The target is the regulatory protein TetR from Gordonia bronchialis: MAGPVSAHWRQTVPTPMSQILAAARDAFHDYGFHGTATRDIAARAGVSLPTLYYHHENKQGLLVAVLDVGMSSVLAQVRAAIASADSRTEQLSRAIEAVVLHRTIDHRLASVDGELRYLDTDNPQRQQYVAKRTEMEDLISDILRRGIDSGEFTMRAATDADVREMMRYLFGACRAVTDWYRPTGPRSADEIAAGYAAMSLRAVGATAAPRPTTPTPQQRS

The starting design is an 84-residue minibinder: SELAAYLKKTDRLRGFIVNGSDDPENTEDGMALAEALLEEYGDRDDPEAVAFRKRVRESLAVLAKRLVRQRKKKAARERRERGE

Predicted complex (target, then binder):
Amino acid sequence: MAGPVSAHWRQTVPTPMSQILAAARDAFHDYGFHGTATRDIAARAGVSLPTLYYHHENKQGLLVAVLDVGMSSVLAQVRAAIASADSRTEQLSRAIEAVVLHRTIDHRLASVDGELRYLDTDNPQRQQYVAKRTEMEDLISDILRRGIDSGEFTMRAATDADVREMMRYLFGACRAVTDWYRPTGPRSADEIAAGYAAMSLRAVGATAAPRPTTPTPQQRS
Amino acid sequence: SELAAYLKKTDRLRGFIVNGSDDPENTEDGMALAEALLEEYGDRDDPEAVAFRKRVRESLAVLAKRLVRQRKKKAARERRERGE
């Protein structure tokens, strides 16, 4: 029987974070990095400015902390999605769904990743963020490579560069979801995630359909 | 403890001084912290608080001078970029 598999990796609510970080996320989403003053973050969070700086070194430190929460969450979800799967087809399908669910359910947080460009390139915490992003990219590239080797994916890939190009293509599409996604739009986060997974499988030339999944129950109020 | 809190807040303010970006916004953030610290601890008379406020005022003065220089430098660069 090919019934639904438990899907605890499927995001159903925005990632929890401290009141200071939630205020920072929302301010950076609404106004951008340069458009946000730390005193406004403090006011939004209901704390004094010295209290905010007691916990966070500066505005870049606040941005890095917000970005780290988001990347850590989506990386954990992608890893869990892959671990739940028996084939490269299922691994890719579920990993793409995890990424798209992050970019829809958690769109305010996901949208802040564009502010990365305002962090100094020699910032060690920026480097840690980039390392986590690379780790996620390597997970997808590995799925692609193994699927090609096994014949599950029929895409052409003469070199490792071809695999990385496909990985970048897939992630580029997923990243762009925050540019147009609205919670009030005609399609649910689940429908968008399923559609992007299906498109990704077609792009790599998958030869089998993945088993259906259902979200692990988590209530939204 | 209060002493640990003073030391950490001194370190935060010192970070704006020593790691100083050429960006006026970073200097303005440091000044805002300094001003908030003077207000929050203005009612304290113990020797540690008095010494703390003195260090904060000295840092504020450094940042204020830096901000003036940074704003003049930015304005001059913007005129050159406009061909003025």

The site included the target's helical residues P50, Y53, Y54 and K59 and its loop residues E57 and N58. From the binder's first helix, K8, R12 and F16 met the two tyrosines. From its second, L33, A36, L37 and E40 gathered around target P50, while E25 formed a salt bridge with target K59. Every structure and binding effect described here was a computational prediction, not a measurement.

In trial 1, given K8A/R12E/F16L, binding was predicted to drop. Binder K8 and R12 had hydrogen-bonded to the backbone of target Y54 and Y53, respectively, and F16 had lain against Y53 and N58. The variant could not be placed reliably on the target. Losing those donors and an aromatic ring may have mattered, but the effects were inseparable.

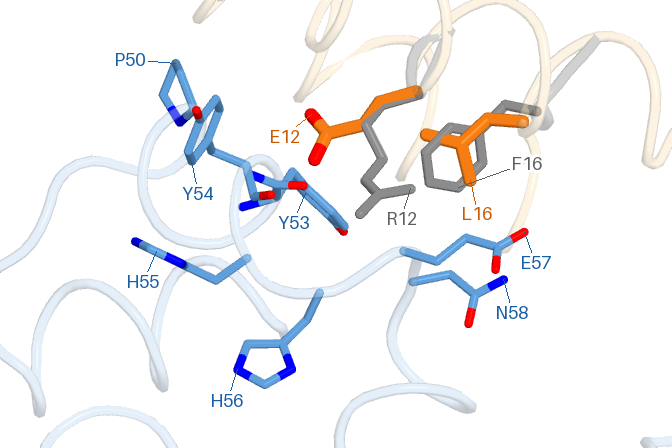
R12E and F16L, laid onto the earlier design's pose near target Y53, Y54 and E57, with old side chains gray, new ones orange and target residues blue. In every panel, a dashed line is a polar contact in that particular model; some don't hold up in repeat predictions, and the text doesn't count them.

Trial 2 compared A32D with the starting design, and the computed outcome was positive for binding. The alanine, in the second helix, had only grazed target L49, whereas the aspartate formed a salt bridge with target R39. That charge pairing probably explained the gain, perhaps helped by new contacts of binder K9 with target P50 and binder A36 with target L49. This variant became the working design.

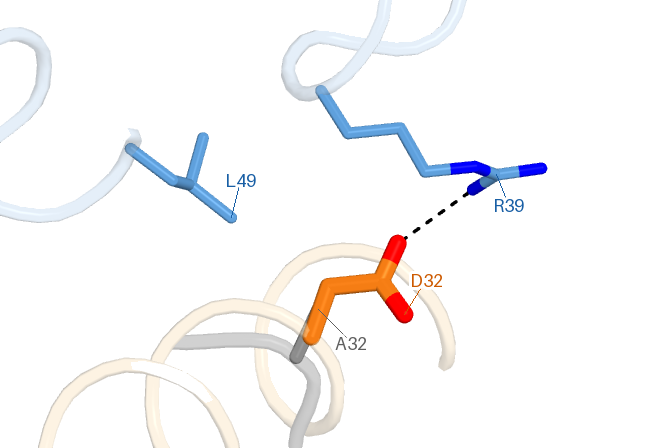
A32D with target R39 and L49.

In trial 3, the binder carrying K8R roughly matched the working design in predicted binding. Arginine still rested against target Y54 but lacked the lysine's backbone hydrogen bond, which suggested that this bond was dispensable. The lysine was retained.

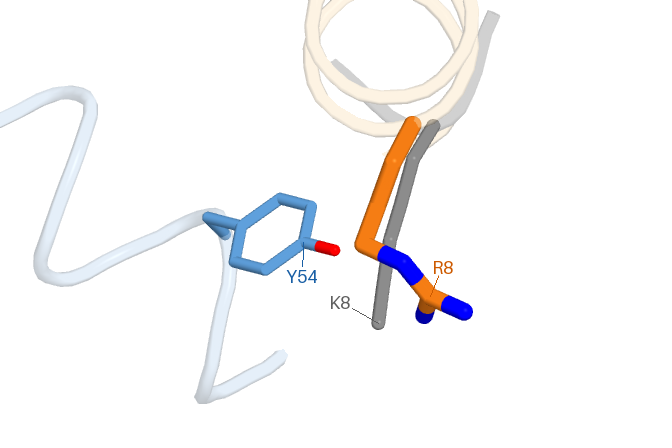
K8R with target Y54.

The binder bearing G15K/N26M/K73R, in trial 4, was expected to engage the target far less tightly than the working design. None of these positions had made steady contact. Now binder K15, in the first helix, formed a salt bridge with target E57, binder M26 brushed target N58, and binder R73 remained uninvolved. These contacts did not explain the loss.

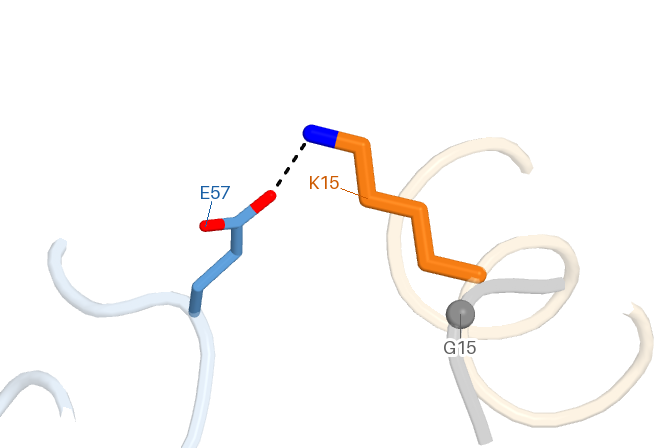
G15K with target E57.

Trial 5 examined G15K alone, and the result was a predicted loss relative to the working design. The lysine hardly reached target E57, and binder R12 lost a hydrogen bond it had been making to the backbone of target Y54. The added side chain may have disturbed the nearby arginine, though this smaller setback did not account for all of trial 4.

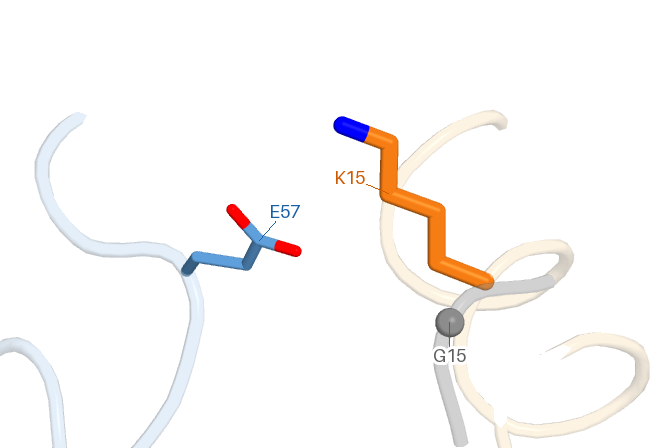
G15K with target E57.

In trial 6, R12L/L33I/E40F made the binder far inferior to the working design in modelled binding, and no dependable complex emerged. Leucine could not supply binder R12's hydrogen bonds to target Y53 and Y54. The other edits reshaped the second helix where it met target P50, so any of them could have contributed.

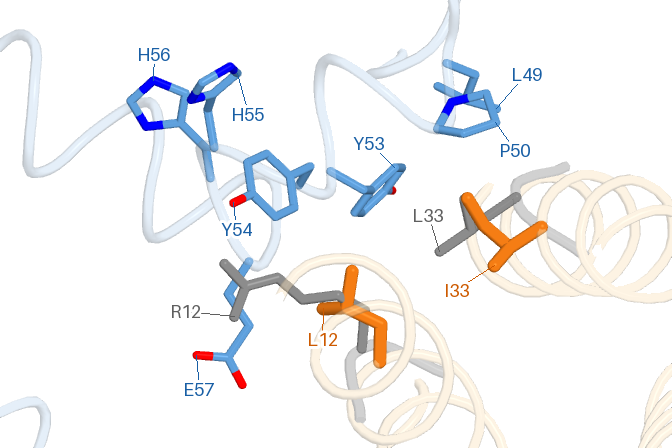
R12L and L33I with target P50, Y53, Y54 and E57.

Given K9E, in trial 7, predicted binding fell sharply, and the binder's placement became uncertain. The first-helix lysine had lain against target P50 and Y54, presumably through its hydrocarbon stretch. Glutamate is shorter and oppositely charged, and its carboxylate probably suited those rings poorly.

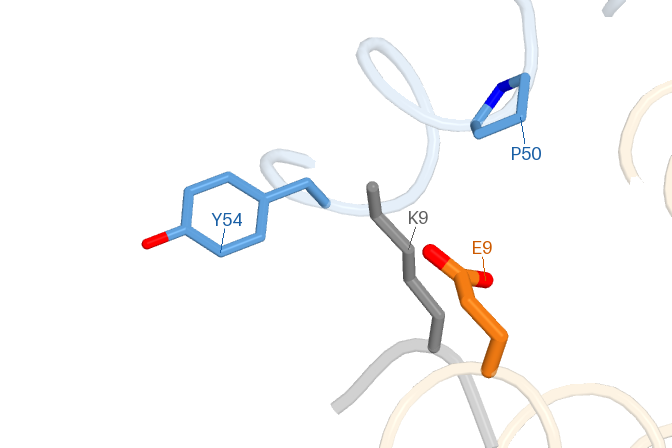
K9E with target P50 and Y54.

Trial 8 set L33A/L37N/E40V against the working design, with a strongly negative computed outcome and no trustworthy bound structure. All the original side chains had touched target P50, and binder L33 had also met target Y53. Smaller or more polar replacements plausibly stripped the proline of its nonpolar cover.

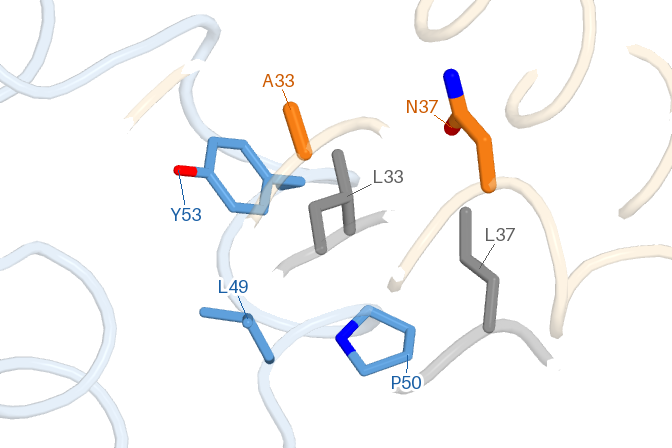
L33A and L37N with target L49, P50 and Y53.

In trial 9, the binder carrying K9R/R12H/A36T was predicted to underperform the working design by a wide margin, with its position unresolved. Histidine lacked binder R12's reach toward the target backbone, threonine added a branch beside target L49 and P50, and arginine brought a broader charged group to target P50 and Y54. No single cause was isolated.

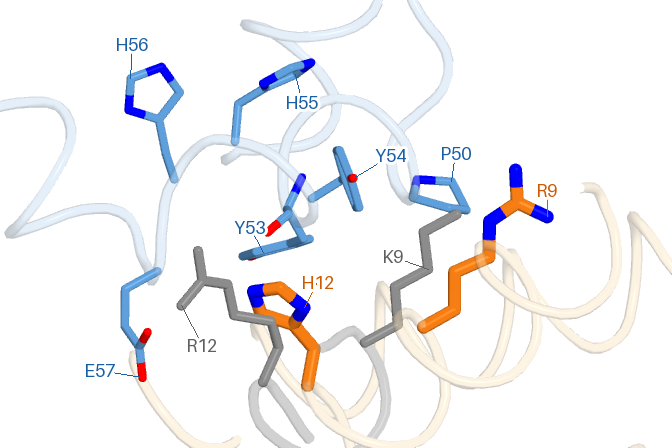
R12H and K9R with target P50, Y53, Y54 and E57.

The binder bearing F16I/D32N/L37M, in trial 10, was modelled as holding the target much less tightly than the working design, in no well-defined orientation. Asparagine removed the charge that had paired with target R39. However, the ring against target Y53 and the leucine against target P50 changed too, so the salt bridge was only one candidate.

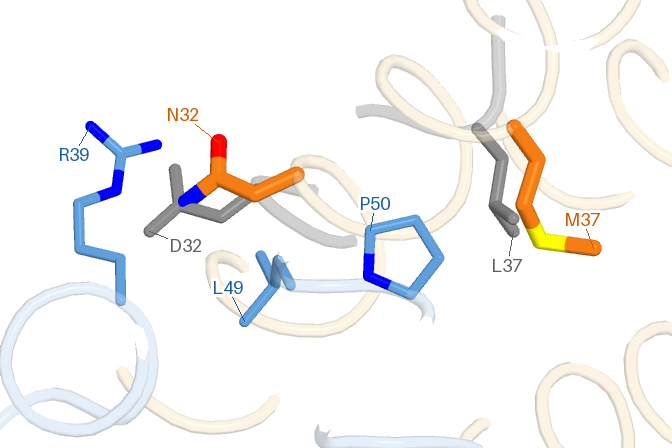
D32N and L37M with target R39, L49 and P50.

Trial 11 examined L33M and returned a large predicted loss, without a reliable complex. The leucine had sat against target P50 and Y53. Since methionine is also hydrophobic, the result suggested that leucine's compact, branched shape mattered here.

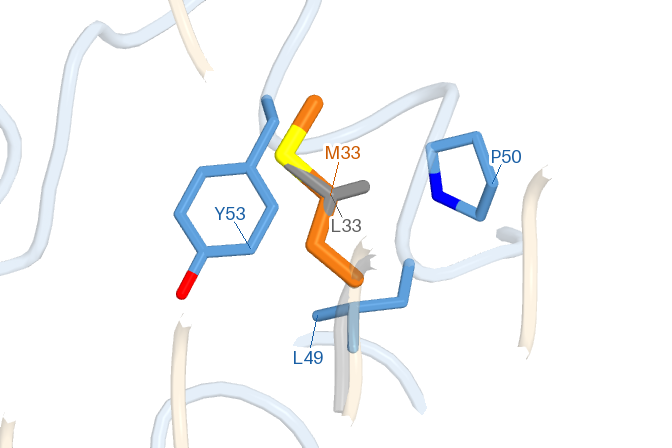
L33M with target L49, P50 and Y53.

In trial 12, R12Y/D23Q/D29Y left the binder far inferior to the working design in expected binding, and its placement was doubtful. Binder D23, in a loop, had only skimmed target H34, and binder D29 had lightly touched target A37, T38, Y53 and K59. A tyrosine at 29 may have crowded that space, but binder R12 was also replaced.

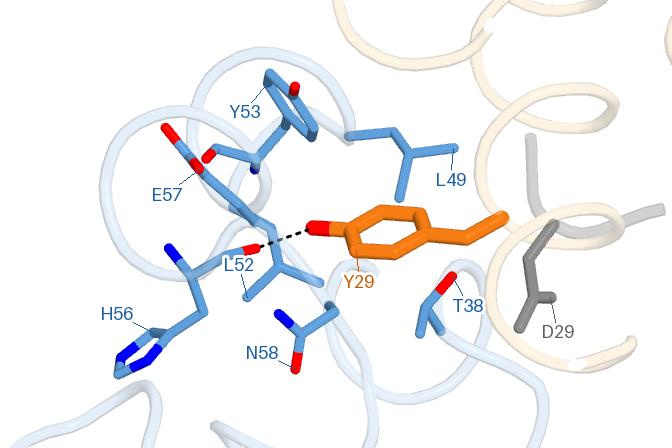
D29Y with target T38, L49 and Y53.

With A36F, in trial 13, computed binding dropped steeply and no convincing arrangement remained. The second-helix alanine had fitted against target L49 and P50. A phenyl ring was probably too large for so close an approach.

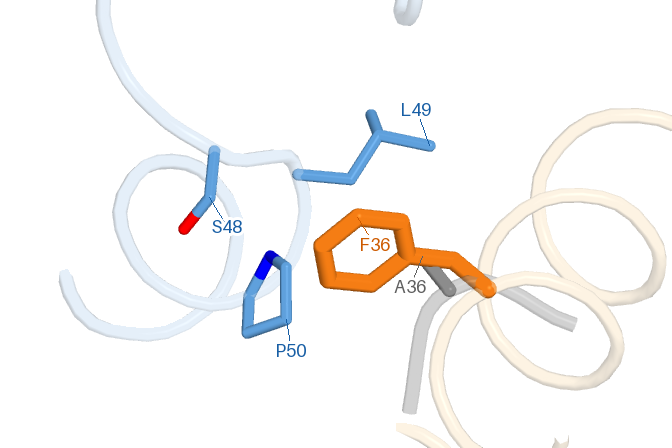
A36F with target S48, L49 and P50.

Trial 14 compared F16W with the working design, and the computed outcome was heavily negative, again leaving the complex uncertain. The phenylalanine had leaned on target Y53. Tryptophan preserved aromatic character, so its larger size or different shape was the likelier problem.

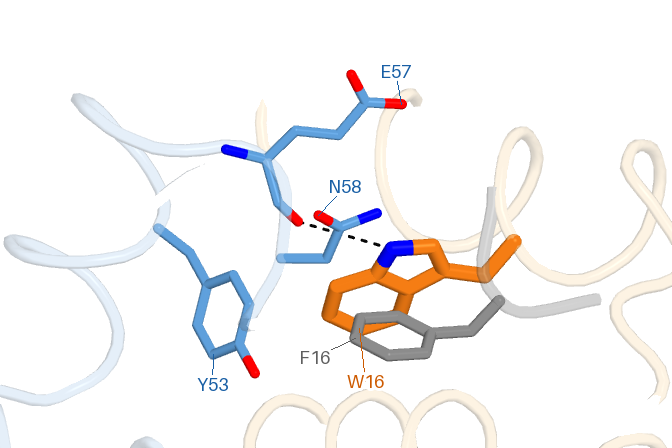
F16W with target Y53, E57 and N58.

In trial 15, the binder carrying K9F/D43G/D45T was predicted to outperform the working design by a wide margin. Phenylalanine kept the lysine's contacts with target P50 and Y54 and added Y53, an apt setting for an aromatic ring. Binder R12 gained a hydrogen bond to the backbone of target H56 and stopped lying against Y53, while binder L33 lost touch with target P50. Loop positions 43 and 45 made no steady target contact before or after. The ring was thus a plausible source of the gain, although the loop edits might have helped indirectly. All three were carried into the new working design.

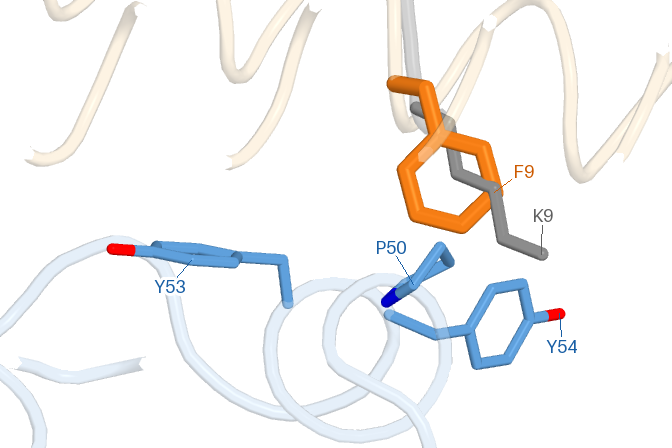
K9F with target P50, Y53 and Y54.

The binder bearing F9D/E25D/G30A, in trial 16, was expected to engage the target far more weakly than this working design, and it could not be positioned with confidence. Aspartate at 9 put a charge among the target's rings, echoing K9E. Shortening binder E25 may have broken its hydrogen bond to target H34 and its salt bridge with target K59. Binder G30 had made no steady contact, and each edit's share remained unknown.

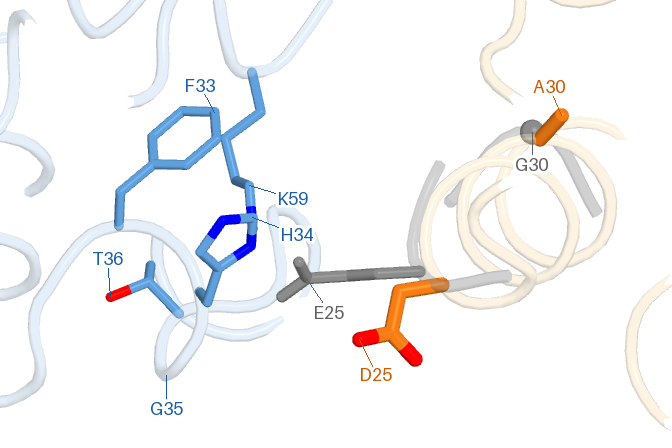
E25D and G30A, laid onto the earlier design's pose near target H34 and K59.

Trial 17 examined F16Q/D32T/A36D and gave a large predicted loss relative to the working design, with no credible bound structure. Together the edits removed the ring beside target Y53, neutralized the partner of target R39 and placed a carboxylate against nonpolar target L49 and P50. Each was a plausible liability.

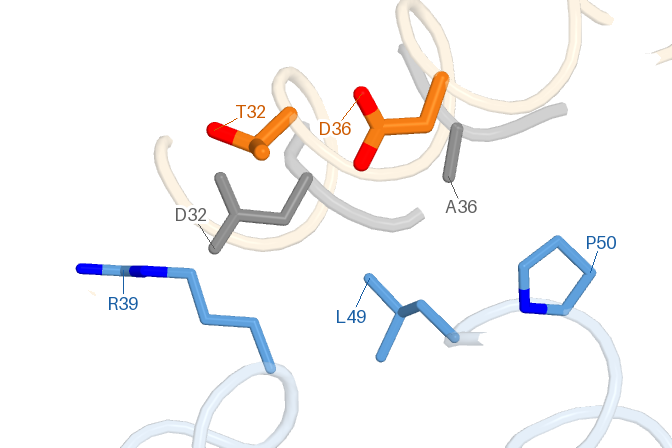
A36D and D32T, laid onto the earlier design's pose near target R39, L49 and P50.

The best design overall came from trial 15 and carried K9F/A32D/D43G/D45T. It had a confidently modelled interface and far better predicted binding than the start: SELAAYLKFTDRLRGFIVNGSDDPENTEDGMDLAEALLEEYGGRTDPEAVAFRKRVRESLAVLAKRLVRQRKKKAARERRERGE

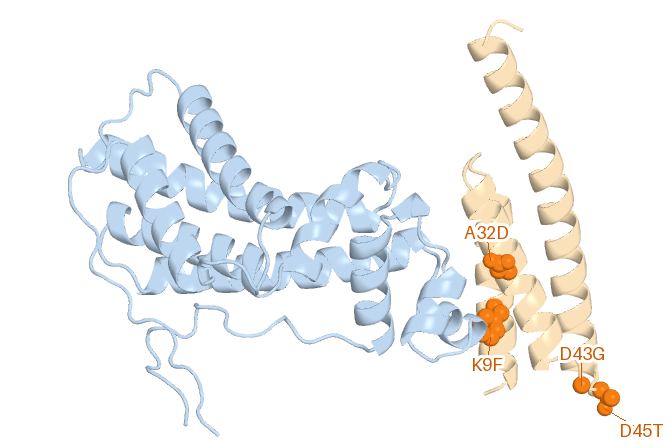
The whole final complex, with the target pale blue, the binder pale orange and side chains that differ from the start as orange spheres.

For this target, the predictions favored close nonpolar packing around its L49, P50, Y53 and Y54. On the binder, that meant phenylalanine at 16, leucine at 33, a small alanine at 36 and probably phenylalanine at 9, supported by A5, L37 and E40. Either lysine or arginine served at 8.

Around that core, the predictions favored aspartate at binder position 32, opposite target R39. The best design also kept R12 bonded to the backbone of target Y53, Y54 and H56, and E25 paired with target H34 and K59, although neither was changed alone. The predictions argued against an acid at binder position 9, lysine at 15, tryptophan at 16, methionine at 33 and a bulky ring at 36.